# Minibinder mutations against phosphatase NudJ

The target is phosphatase NudJ from Sporomusa.

Target sequence: MHVSTLIERNGKILFVQEKKPQAYGQYNLPGGHLELGEDIIAGAKREVQEEVGFAVEPAGFLGVFEGASDNHYINFVFYAQAKAGDTPRPQADEILDCHWLAVADIEAMADAEFRNARRIRLIVREFQQGRVYPLPVLHRI

Starting binder: SRRERERAVLRRLIRVAERAARAFFQDARELRRSGDPRDRRAARKAKRDWREVVAFLESKRRELRAL

All structures and changes in binding described here are computed predictions, not measurements.

## Candidate 1: Phe13 and Trp24

The binder takes phenylalanine in place of Leu13, which rests on target Gly25 and Ala112, and tryptophan in place of Phe24, which meets target Pro21. The predicted effect is negative, so the starting design stays. No reliable binding pose emerges; either larger side chain might crowd the interface.

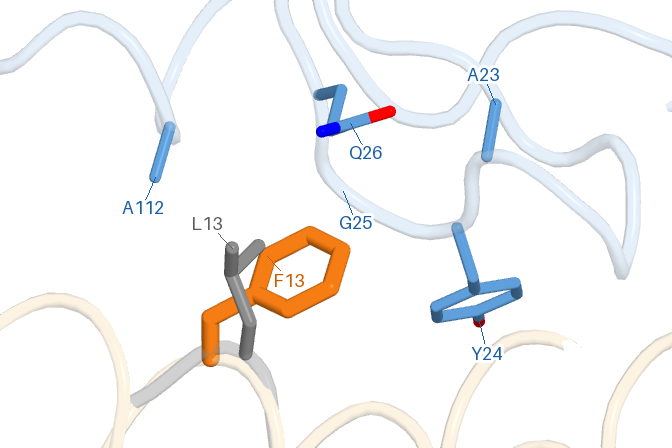
Phenylalanine (orange) in place of Leu13 (gray), overlaid on the earlier pose, with target Ala23 to Gln26 and Ala112 (blue). Each close-up shows one of several predicted models, with close polar atoms joined by dashes; the text goes by what most predictions agree on, which may be fewer bonds.

## Candidate 2: Thr6 and His24

Threonine goes in place of Glu6, which grazes target Ala110 to Ala112, and histidine in place of Phe24, beside target Pro21. The pair is predicted to weaken binding and is dropped. The complex is too uncertain for its contacts to explain why.

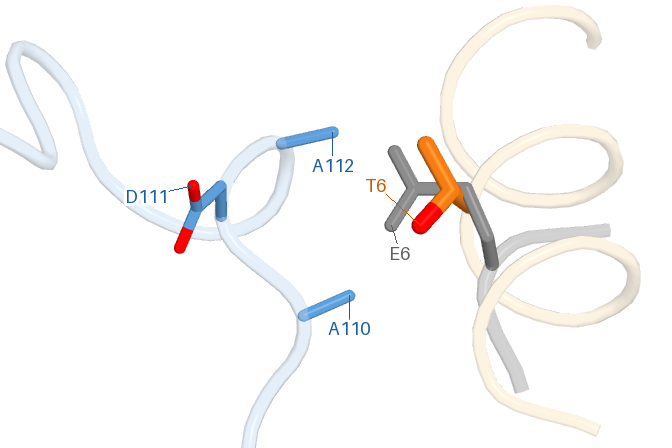
Threonine in place of Glu6, with target Ala110, Asp111 and Ala112.

## Candidate 3: Leu16

The only mutation is leucine in place of Val16, a first-helix residue lying against target Tyr24. A large predicted gain makes this the best design so far.

Leu16 still meets target Tyr24, and its longer hydrophobic side chain may fit the ring better. The second helix also seems to settle differently: binder Glu52 reaches target Pro21 and binder Phe56 reaches target Tyr24. Meanwhile, binder Phe24 leaves the proline.

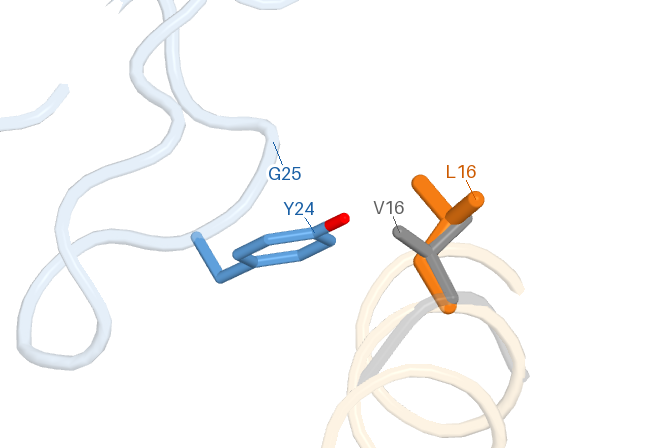
Leucine in place of Val16, with target Tyr24 and Gly25.

## Candidate 4: Lys10, Leu12, Thr49 and Leu56

This candidate has lysine in place of Leu10, leucine in place of Arg12, threonine in place of Asp49 and leucine in place of Phe56. Respectively, the old residues touch target Ala112, form a salt bridge with target Glu113, meet target Pro21, and cover target Gln22 to Tyr24 and Gln26.

The set is predicted to be strongly deleterious. No dependable pose remains, and lost charge pairing or lost hydrophobic packing could each contribute.

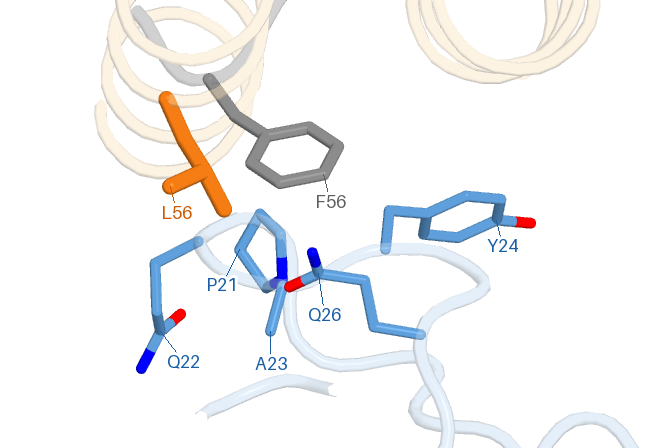
Leucine in place of Phe56, overlaid on the earlier pose, with target Pro21 to Tyr24 and Gln26.

## Candidate 5: Ala12 and Leu53

Alanine in place of Arg12, the partner of target Glu113, accompanies leucine in place of Val53, which contacts target Pro21. The predicted loss is large, and the binder's placement becomes uncertain. Alanine cannot form the salt bridge, a plausible cause, though Leu53 may also matter.

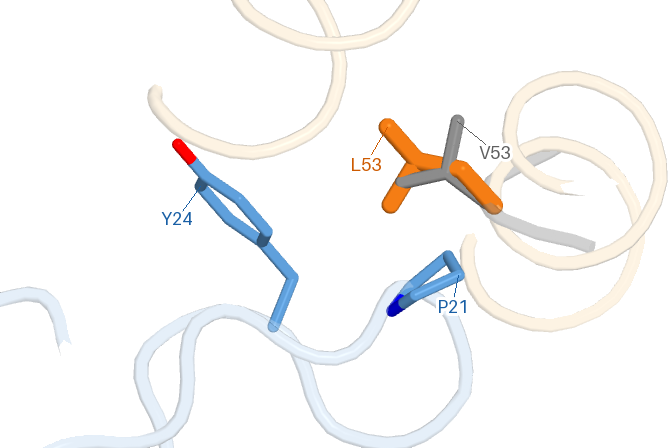
Leucine in place of Val53, overlaid on the earlier pose, with target Pro21 and Tyr24.

## Candidate 6: Gln6 and Thr17

Glutamine stands in place of Glu6, which brushes target Ala110 and Ala112, and threonine in place of Ala17, just within reach of target Tyr24. Together they are predicted to weaken binding greatly. No trustworthy pose results, and such faint original contacts do not explain the loss.

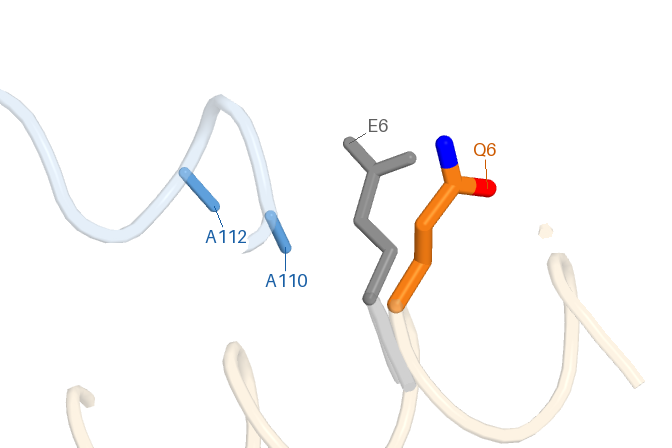
Glutamine in place of Glu6, overlaid on the earlier pose, with target Ala110 and Ala112.

## Candidate 7: Leu6 and Val20

Leucine in place of Glu6, at the edge of target Ala110 and Ala112, comes with valine in place of Ala20, which sits against target Tyr24. The predicted effect is strongly negative, with no reliable complex. Branched valine may crowd the tyrosine, or the glutamate may be missed.

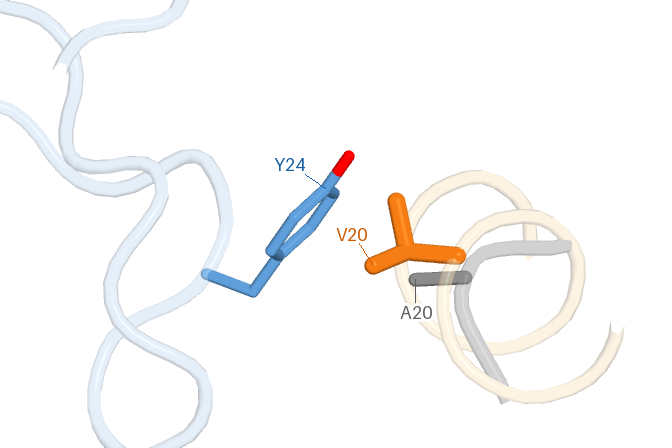
Valine in place of Ala20, overlaid on the earlier pose, with target Tyr24.

## Candidate 8: Met47 and Asn56

The second helix receives methionine in place of Lys47, which has no lasting target contact, and asparagine in place of Phe56, which covers target Gln22 to Tyr24 and Gln26. The pair is predicted to be beneficial and joins Leu16 in the best design so far.

Asn56 keeps contact with target Gln22 and hydrogen-bonds to the backbone of target Pro21, a residue that binder Phe24 now touches again. Met47 has no steady partner, so the amide's backbone bond is the likelier explanation, although neither mutation is tested alone.

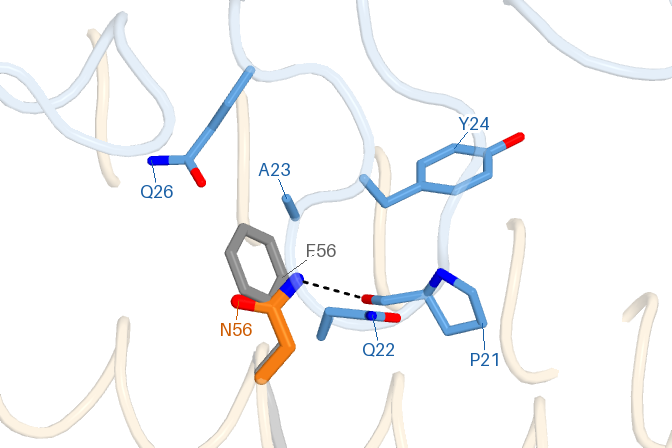
Asparagine in place of Phe56, with target Pro21 to Tyr24 and Gln26.

## Candidate 9: Ala9, Arg30, Asp52 and Ile53

The first helix takes alanine in place of Val9, which touches target Ala112 and Glu113, and arginine in place of Glu30, which lacks a steady contact. The second takes aspartate in place of Glu52 and isoleucine in place of Val53, both against target Pro21. The combination is predicted to strengthen binding, and all four mutations carry forward.

Asp52 adds a hydrogen bond to target Gln22, and Ile53 extends its packing to target Tyr24. Ala9 retains only target Glu113, while Arg30 stays unengaged. Binder Arg5 bonds to the backbone of target Ala108, and binder Glu6 settles on target Ala110, near the like-charged Asp111. A closer fit along both helices may explain the gain, but no single mutation can be credited.

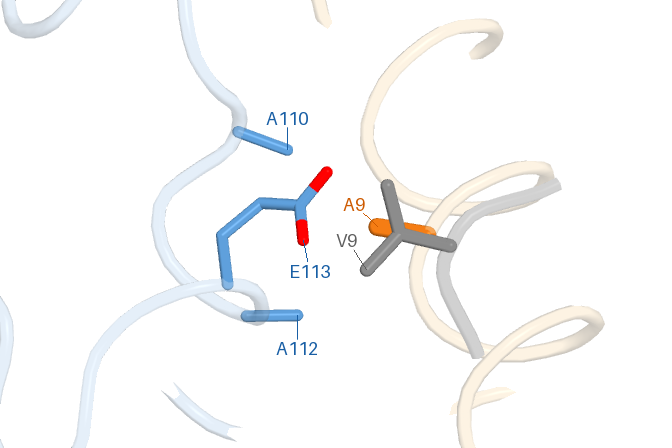
Alanine in place of Val9, with target Ala110, Ala112 and Glu113.

## Candidate 10: Ile49

Isoleucine goes in place of Asp49, which lies against target Pro21. The result is a large predicted loss. Ile49 hardly reaches the proline, binder Asp52 loses its bond to target Gln22, and binder Ile53 leaves target Tyr24. The branched, nonpolar side chain may shift how this helix meets the target loop.

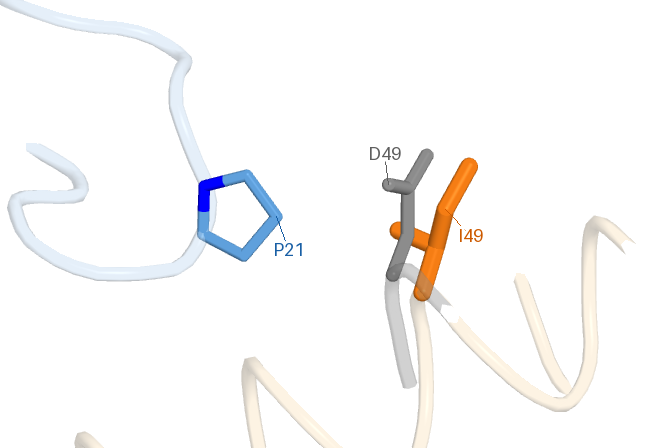
Isoleucine in place of Asp49, with target Pro21.

## Candidate 11: Trp5, Val6, Lys9 and Val24

The mutations are tryptophan in place of Arg5, valine in place of Glu6, lysine in place of Ala9 and valine in place of Phe24. Arg5 hydrogen-bonds to the target backbone at Ala108, as Glu6 does at Asp111 and Ala112. Ala9 touches target Glu113, and Phe24 skims target Pro21.

Binding is predicted to weaken sharply, and no pose is convincing. Losing the backbone bonds is one possible cause among several.

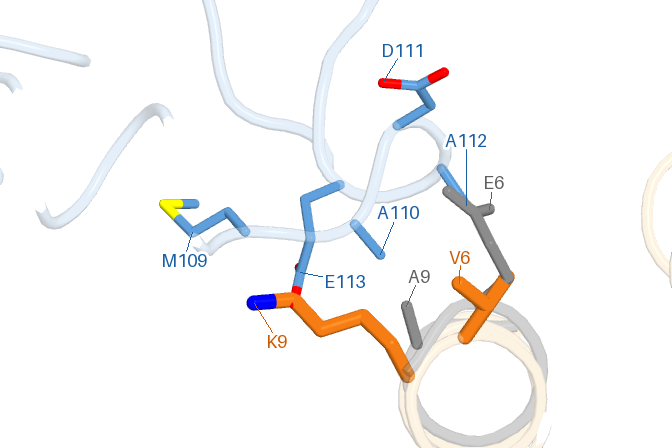
Valine in place of Glu6 and lysine in place of Ala9, overlaid on the earlier pose, with target Met109 to Glu113.

## Candidate 12: Ile6

Isoleucine in place of Glu6 changes a residue that rests on target Ala110 and Asp111 and bonds to the backbone of target Asp111 and Ala112. This alone is predicted to be strongly deleterious.

Ile6 only grazes target Ala110, and binder Leu10 loses target Ala112. Glutamate's hydrogen bonds apparently outweigh any repulsion from the nearby aspartate. The earlier losses with threonine, glutamine, leucine and valine fit a preference for the carboxylate, though each involves other mutations.

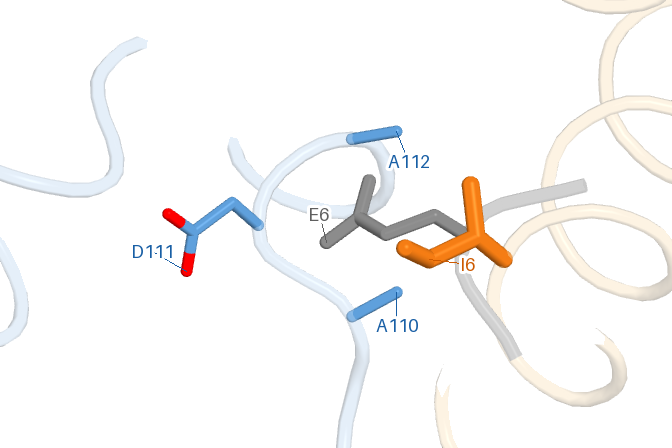
Isoleucine in place of Glu6, with target Ala110, Asp111 and Ala112.

## Candidate 13: His56

Histidine goes in place of Asn56, which bonds to the backbone of target Pro21 and touches target Gln22. The mutation is predicted to be neutral, so asparagine stays. His56 bonds to the target backbone at Gln22 and Tyr24 and packs along that stretch, while binder Glu6 loses its packing against target Asp111. Either polar side chain seems able to satisfy this loop.

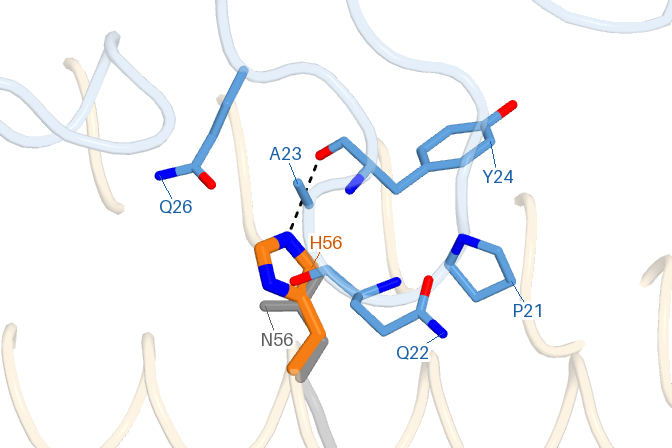
Histidine in place of Asn56, with target Pro21 to Tyr24 and Gln26.

## Candidate 14: Gly17 and Trp24

Glycine in place of Ala17, now without steady contact, accompanies tryptophan in place of Phe24, which skims target Pro21. Predicted binding is essentially unchanged, and neither is kept. Trp24 lies against target Pro21 and Tyr24, and Gly17 brushes that tyrosine. Glycine's tendency to destabilize helices might offset the added packing.

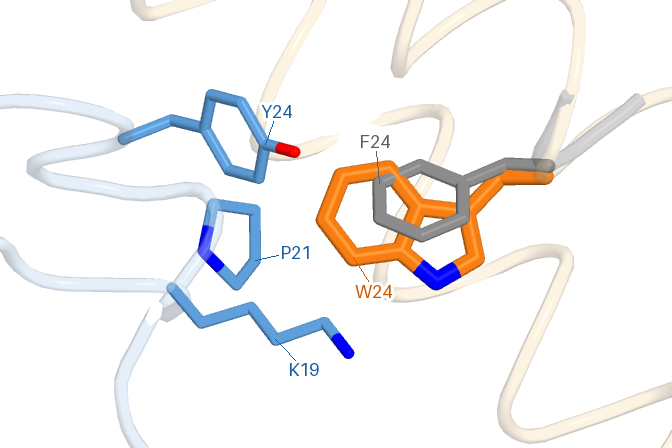
Tryptophan in place of Phe24, with target Lys19, Pro21 and Tyr24.

## Candidate 15: Glu52

Glutamate returns in place of Asp52, which touches target Pro21 and hydrogen-bonds to target Gln22. The predicted effect is neutral, and aspartate remains. Glu52 keeps the proline contact without the hydrogen bond, suggesting that this bond contributes little.

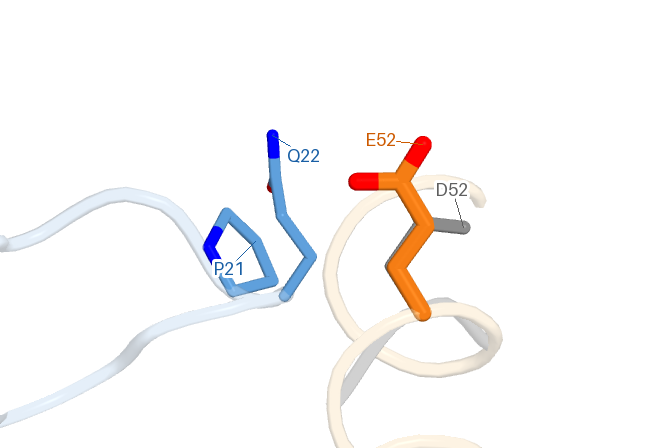
Glutamate in place of Asp52, with target Pro21 and Gln22.

## Candidate 16: Lys13

Lysine goes in place of Leu13, which nestles among target Gly25, Gln26 and Ala112. A large predicted loss follows, with no credible pose. Leucine spans both contacted segments of the target, and burying a charge between them is probably costly.

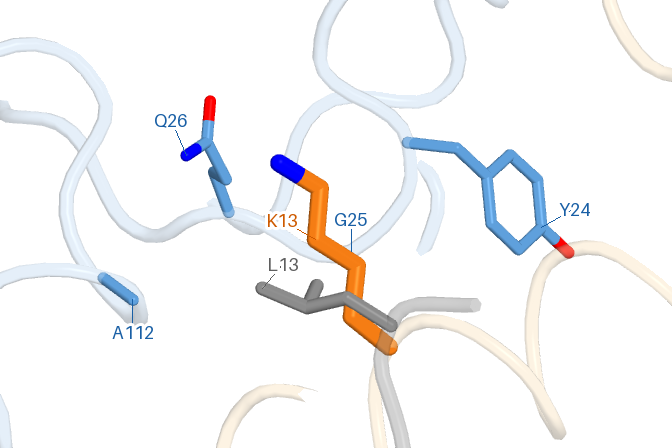
Lysine in place of Leu13, with target Tyr24 to Gln26 and Ala112.

## Candidate 17: Phe20 and Leu60

Phenylalanine in place of Ala20, against target Tyr24, is paired with leucine in place of Lys60, which grazes target Gln26. The predicted effect is strongly negative.

Phe20 reaches target Pro21 and Tyr24, but binder Asp52 loses its contacts and binder Ile53 leaves the tyrosine. Leu60 has no steady partner, and binder Arg2 nears the like-charged target Arg121. The bulky ring may wedge the second helix away, though its effect is not isolated.

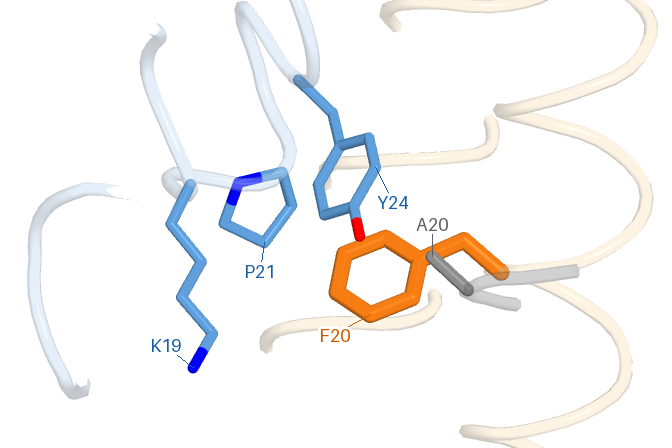
Phenylalanine in place of Ala20, with target Lys19, Pro21 and Tyr24.

## The final design and what the target favors

Candidate 9 is the best overall, with a confidently modelled interface and a large predicted gain over the start. It carries Ala9, Leu16, Arg30, Met47, Asp52, Ile53 and Asn56.

Final binder: SRRERERAALRRLIRLAERAARAFFQDARRLRRSGDPRDRRAARKAMRDWRDIVANLESKRRELRAL

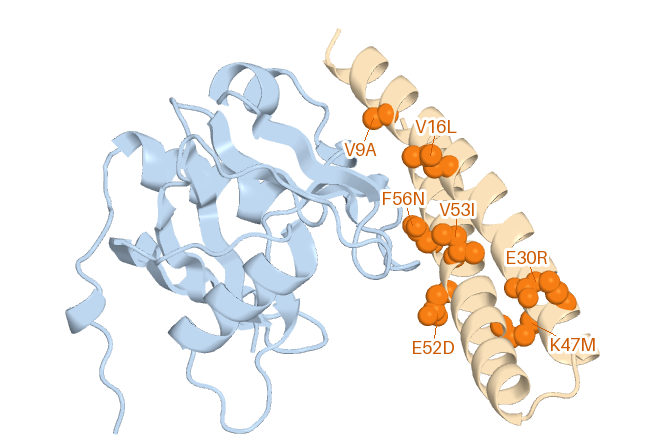
The final complex, with the target pale blue, the binder pale orange and side chains changed from the start as orange spheres.

Around target Pro21 to Gln26, the predictions favor moderately sized hydrophobic binder residues: Leu13, Ile53 and especially Leu16, the only gain isolated to one mutation. They also favor keeping binder Ala20 small and binder Asp49 against the proline. Binder position 52 accepts either acidic residue, and position 56 suits asparagine or histidine, which can hydrogen-bond to the loop backbone.

Along target Ala108 to Glu113, the favored binder uses Arg5 and Glu6 for backbone hydrogen bonds, Arg12 for a salt bridge, and Ala9 and Leu10 for packing. Of these, only Glu6 is tested alone.

The predictions argue most clearly against lysine at binder position 13 and isoleucine at 6 or 49. Enlarging Ala20 or removing Arg12 also looks unfavorable, although that evidence comes from combined mutations.